Antibody variants against an Acetobacter ABM domain-containing protein

This site on an ABM domain-containing protein from Acetobacter poses a mixed chemical problem. Charged helical side chains lie beside hydrophobic ones and an exposed stretch of strand backbone, so an antibody Fv must cover nonpolar surface without stranding the polar groups it buries.

Target sequence: MSEEITVVAFLKAKPGAEEKVAQAMVACIKPSRAESTNSQYVPNRDLDDPQTFVFVERWASRKALHDHMETSHFKTLAAELNTLLDAPIQLHILQPLPGA

Starting Fv: VH: QVQLVQSGAEVKKPGSSVKVSCKASGYTFSSHDINWVRQAPGQGLEYLGIILLPSDPINYNEKFKGRVTITADKSTSTAYMELSSLRSEDTAVYYCARDGGDDDDDIGYMAVWGQGTMVTVSS VL: DVVMTQSPLSLPVTLGQPASISCRSSQSNPSVLRLALVYWFQQRPGQSPRRLIYQASGRNSGVPDRFSGSGSGTDFTLKISRVEAEDVGVYYCMQYLLVQATFGQGTKLEIK

Backbone model:
């Protein structure tokens, strides 16, 4: 049985890079949702901290997440973010609790 | 068949530049990314950078930023790596390597390698 | 920044015996490590590198099932269950993270 996972990734944009980070995240929506193993892919702005952005994602398995990271659209996102972030990405790979 | 065929061996003097080509065939060139890796004689593998196709963003190993230029010519399905201000320490075999696609056998980084190009820097 | 440390660097093995190669990442940030996986390459004498293992444990098509990869976090292992003469060469681990690749030093496997 594949173990479906939830992914939450926190990105901190450099001051002044917030819109470039947002644009890069948005460009990744359509191709990521087209992956057969993806069931959720939502980039978000933090309402209180303009530098903070959060991906909320759902993938069929850990392998599916790693396959996603090897796609051209993910590599493009990663290359663009390389110069735009103020801190390393904070990532959580999660198993939903029963009843969620 | 997917192939990466690199240009021939080169002998260069310190302070000059070298440009290595990597001609791709057997697939849609702009649908896969190309990495560059080198290997000094008797030494390990060292990453130089990647060109991401089709939009052409480039990501370099910071050690070589400023001396390495990676480009691609989509009309000839050829990637290039140019290293400037050559030193004797740059003597190495230079490889191009294509990342995988959607095929299980081709998943992931550096799935297909060129034959290598020997660059010798001698005074 | 990241260093990939392989052990051992030289690995003499008797034909038919098992071999094990370890690879350790110096990356300490758990969030960053969760984005990175290790790949294993074989380089036979005089040849280009050939990928054996993708995403820590996936075996490329055409790679014999005596090769296996495992590990997560900072610690990864390549195992050969029964070494054959054709396995002679140098083995490299590689960690790829956010379009940056770092190779280990290599492990030279020789038949004793």

Binder residues are marked VH or VL, and numbering is sequential along each chain. All structures and outcomes here are computed rather than measured, and real binding may differ.

1. Q: Would VH L52I be a gain or a loss for binding? A: A predicted loss, so the starting design remains the current lead. VH Leu52 in CDR-H2 rests against target Lys75. Isoleucine branches nearer the backbone and may fit awkwardly in this background, but the mutant has no reliable pose to confirm that.

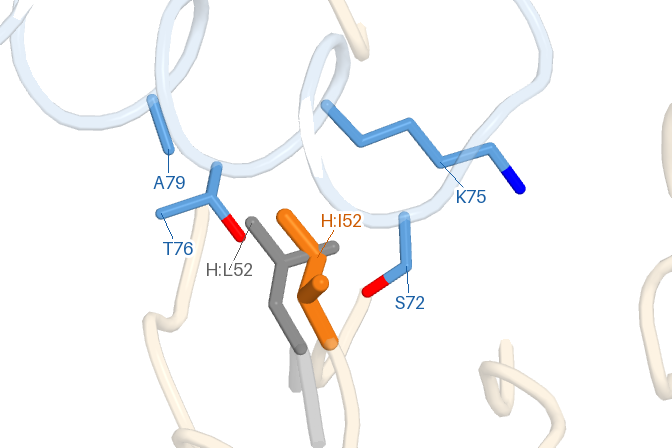
VH L52I is shown near target Ser72, Lys75 and Thr76, with the old side chain gray, the new one orange and target residues blue. Each close-up shows one of several predicted models, with close polar atoms joined by dashes; some don't hold up in repeat predictions, and the text doesn't count them.

2. Q: Would the VL N29I mutant outcompete the current lead? A: No, it is predicted to lose badly. VL Asn29 in CDR-L1 only grazes target Pro88, and the mutant cannot be placed with confidence. So slight a contact does not explain the loss; perhaps asparagine helps shape its own loop.

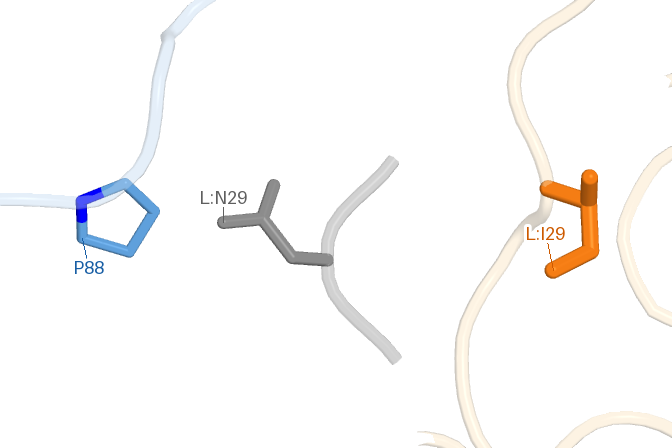
VL N29I is overlaid on the earlier design's pose beside target Pro88.

3. Q: Is binding gained or reduced with VH N59W? A: Reduced, according to the prediction. VH Asn59 in CDR-H2 hydrogen-bonds to target Asn82. The mutant's pose is uncertain, but a large indole may be hard to accommodate where the small amide sits.

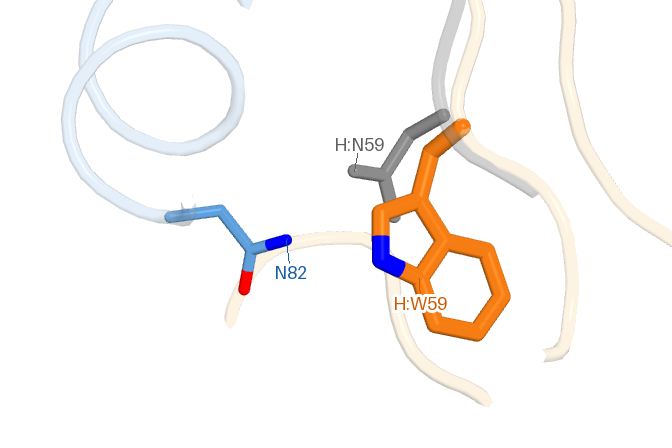
VH N59W is shown with target Asn82.

4. Q: Could you tell me whether the VH S55D mutant loses or gains affinity? A: It loses predicted affinity. VH Ser55 in CDR-H2 brushes target Thr76. No dependable pose emerges for aspartate, whose charge may be costly to shield from water beside a neutral partner.

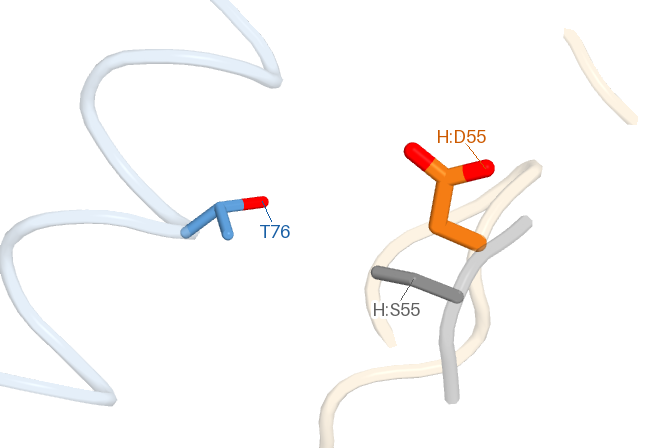
VH S55D is shown with target Thr76.

5. Q: Does VH Y109A retain, exceed or fall short of the current lead's binding? A: It is predicted to exceed it and becomes the current lead. VH Tyr109 in CDR-H3 hydrogen-bonds to the backbone of target Met69 and lies against Glu70 and Lys75, whereas alanine just reaches Glu70. Packing on target Met69 passes from VL Leu35 to VL Leu37, and VL Ser31 stops packing against target Leu91. The lost contacts do not explain a gain, though removing the ring may let its neighbors settle better.

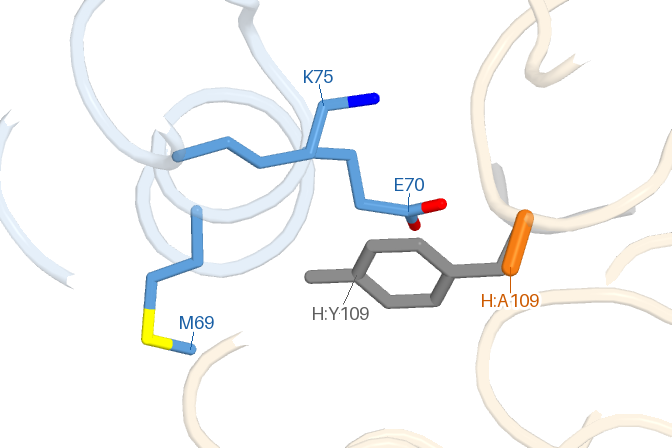
VH Y109A is shown with target Met69, Glu70 and Lys75.

6. Q: Where does the mutant combining VH D99N and VL L35H stand? A: Far behind the current lead in predicted binding, with no trustworthy pose. VH Asp99 in CDR-H3 forms a salt bridge with target Lys75, while VL Leu35 in CDR-L1 meets target Ile89 and Leu91. One mutation removes a charge and the other puts a polar ring on a hydrophobic patch. Either or both could be responsible.

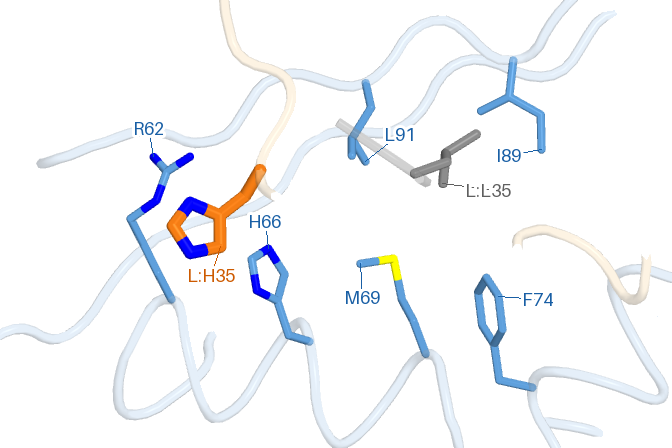
VL L35H is overlaid on the earlier design's pose near target Met69, Phe74, Ile89 and Leu91.

7. Q: Would VL Y39F be a gain or a loss for binding? A: A large predicted loss. VL Tyr39 in CDR-L1 hydrogen-bonds to target Glu70. Phenylalanine lacks only the hydroxyl, yet the mutant finds no convincing pose, suggesting that this bond is important for satisfying the carboxylate.

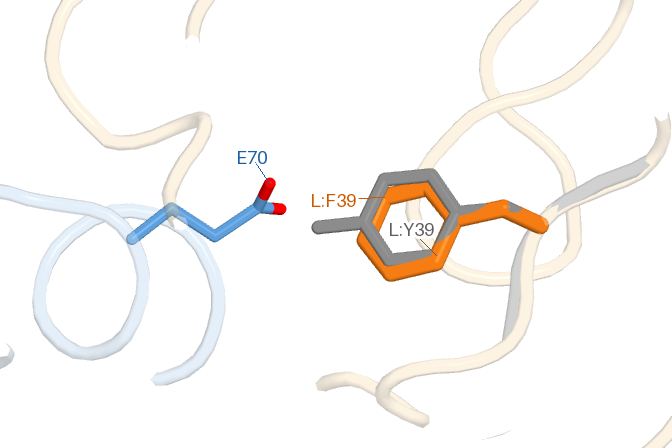
VL Y39F is overlaid on the earlier design's pose beside target Glu70.

8. Q: Would the VL G58Y mutant outcompete the current lead? A: Yes, it is expected to, and the mutation is carried forward. VL Gly58 in CDR-L2 makes no consistent target contact, whereas tyrosine reaches target Lys63. An aromatic face can cover lysine's hydrocarbon stem, which plausibly extends the interface along the helix.

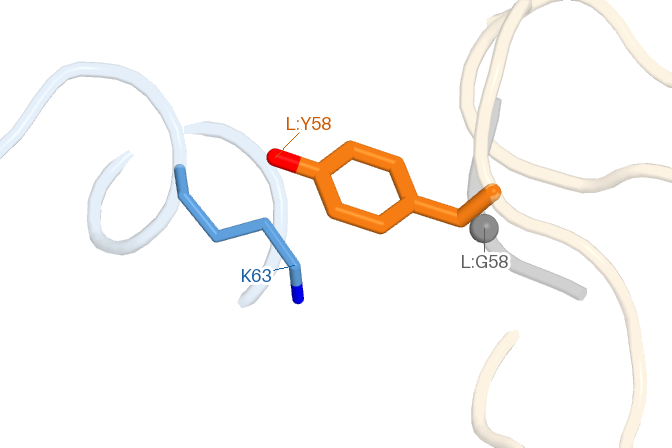
VL G58Y is shown with target Lys63.

9. Q: Is binding gained or reduced with VL Y58W? A: Neither; predicted binding is about the same, and tyrosine stays. Both rings lie against target Lys63, suggesting that an aromatic surface is enough and that neither the hydroxyl nor extra ring area matters much.

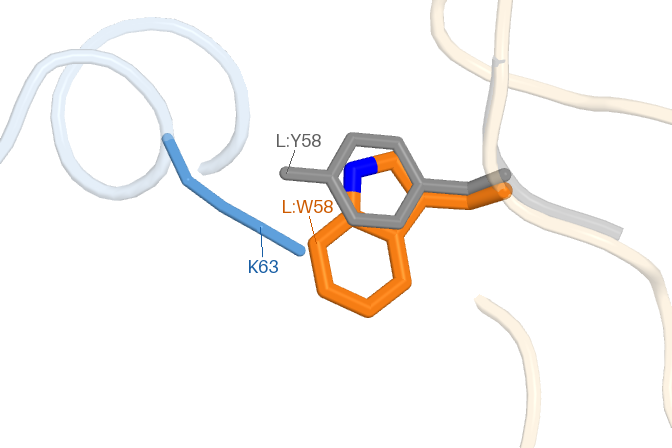
VL Y58W is shown with target Lys63.

10. Q: Could you tell me whether the VL L37S mutant loses or gains affinity? A: Its computed affinity falls sharply. VL Leu37 in CDR-L1 nestles among target His66, Met69 and Glu70, while serine scarcely reaches Glu70. The pose shifts: VL Arg34 loses its packing and hydrogen bond with target Leu91, and VL Gln55 loses its bond to target Asp67. Leucine's bulk seems to position VL for these other contacts.

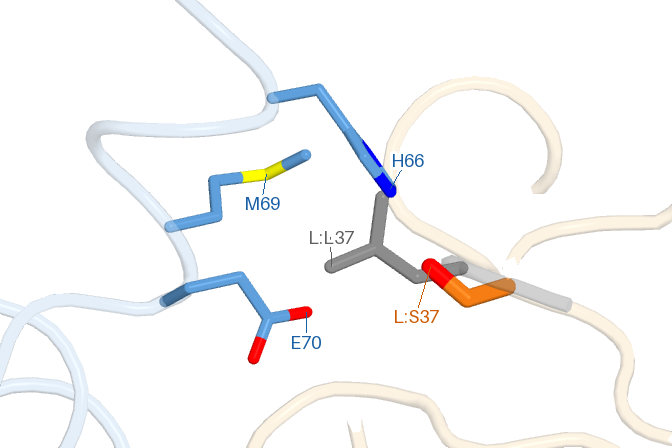
VL L37S is shown with target His66, Met69 and Glu70.

11. Q: Does VH L52W with VL Y96D retain, exceed or fall short of the current lead's binding? A: It is predicted to fall far short. VH Leu52 and VL Tyr96, in CDR-L3, both press against target Lys75, and the mutant's placement is unresolved. Tryptophan may crowd the helix, and aspartate cannot replace a ring's packing despite its complementary charge, but the two effects cannot be separated.

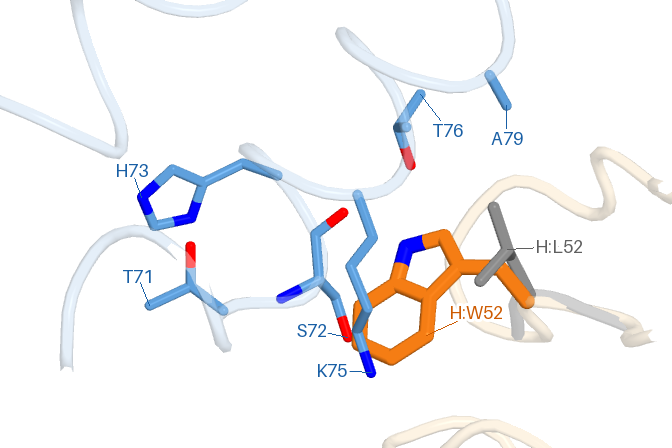
VH L52W is overlaid on the earlier design's pose near target Ser72, Lys75 and Thr76.

12. Q: Where does the VH N59S mutant stand? A: Level with the current lead in predicted binding, so asparagine stays. In this lead VH Asn59 only skims target Ala79 and Asn82, and serine keeps a light touch on Asn82. Taken with the tryptophan result, this suggests room for small polar residues but not much bulk.

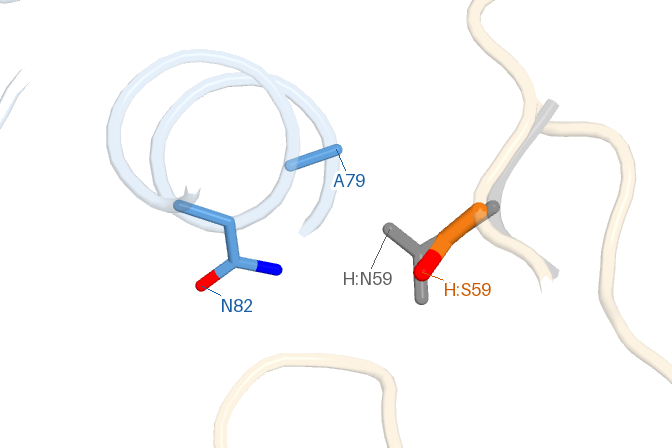
VH N59S is shown with target Ala79 and Asn82.

13. Q: Would VL L37V be a gain or a loss for binding? A: A predicted loss. Valine gives up leucine's contact with target His66 and only grazes Met69 and Glu70. The penalty is milder than serine's, so hydrophobicity probably helps, but reach appears to matter too.

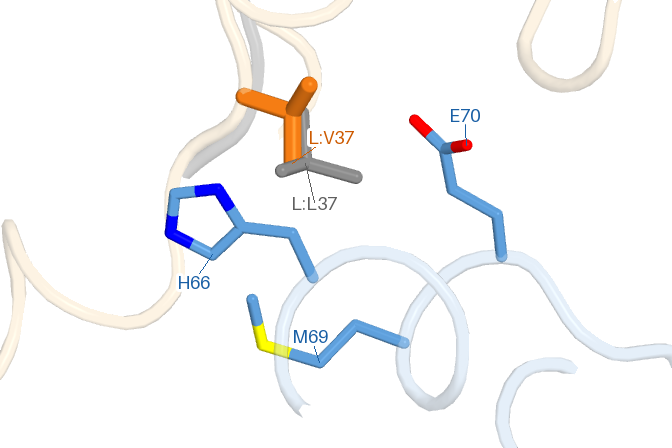
VL L37V is shown with target His66, Met69 and Glu70.

14. Q: Is binding gained or reduced with VH L52I, now made in the current lead? A: Gained, by prediction, and isoleucine is kept. Like leucine, it lies against target Lys75. VH Pro57 gains packing on target Thr76, while VL Tyr96 loses its own on target Lys75. The same mutation hurts the starting design, so its value apparently depends on VH Y109A, VL G58Y or both. The former is a plausible link, since VH Tyr109 also contacts that lysine in the starting design.

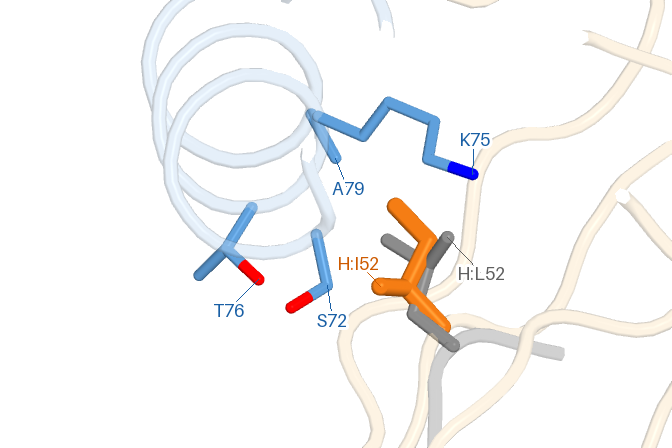
VH L52I is shown with target Ser72, Lys75, Thr76 and Ala79.

15. Q: Would the mutant combining VH P57V and VL R34A outcompete the current lead? A: Yes, it is expected to, and both mutations are kept. VH Val57 preserves proline's packing on target Thr76. VL Ala34 in CDR-L1 still meets target Leu91, but lacks arginine's bond to that backbone and its contact with Ile93. Target Ser72 gains a hydrogen bond from VH Asp33 and packing from VH Pro54, and VH Ser55 settles against target Thr76, while VL Leu98 loses a backbone bond to target Asn82. CDR-H2 may sit more snugly, though neither mutation can be credited alone.

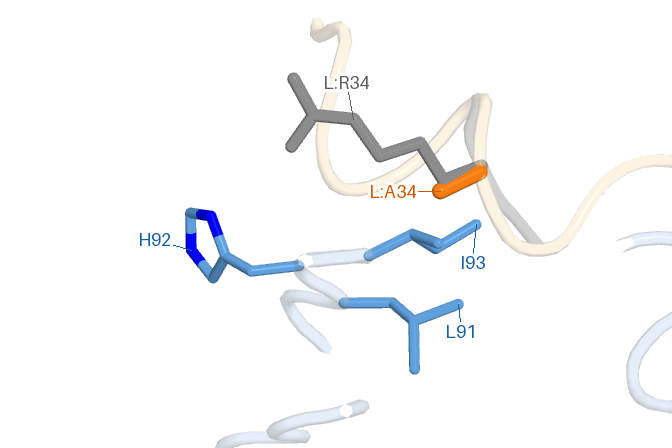
VL R34A is shown with target Leu91, His92 and Ile93.

This last mutant is the best overall, with far better predicted binding than the start. It carries VH L52I, P57V and Y109A, and VL R34A and G58Y.

Final Fv: VH: QVQLVQSGAEVKKPGSSVKVSCKASGYTFSSHDINWVRQAPGQGLEYLGIIILPSDVINYNEKFKGRVTITADKSTSTAYMELSSLRSEDTAVYYCARDGGDDDDDIGAMAVWGQGTMVTVSS VL: DVVMTQSPLSLPVTLGQPASISCRSSQSNPSVLALALVYWFQQRPGQSPRRLIYQASYRNSGVPDRFSGSGSGTDFTLKISRVEAEDVGVYYCMQYLLVQATFGQGTKLEIK

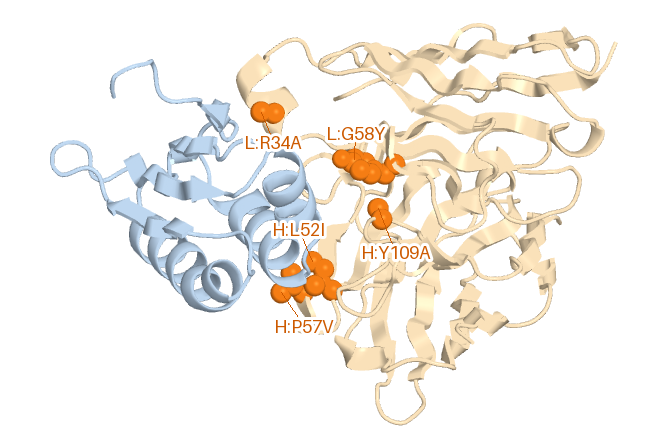
The final complex is shown with the target pale blue, the binder pale orange and side chains that differ from the start as orange spheres.

The predictions favor polar partners for the target's central charges. Target Lys75 pairs with VH Asp33 and Asp99, while target Glu70 takes hydrogen bonds from the VL Tyr39 hydroxyl, VL Gln55 and the VH Ala109 backbone.

Around these, they favor well-fitted hydrophobic contacts: leucine at VL 37 against target His66 and Met69, an aromatic ring at VL 58 against target Lys63, and isoleucine at VH 52 in a background with a small VH 109. VL Leu35, Leu98 and Val99 cover the patch around target Phe74, Ala78, Ile89 and Leu91, and VL Ser31 bonds to the strand backbone, though none is tested alone.

The predictions disfavor removing the VL Tyr39 hydroxyl, shortening VL Leu37, or introducing isoleucine at VL 29, aspartate at VH 55 or tryptophan at VH 59. They also suggest retesting a rejected mutation once its surroundings change.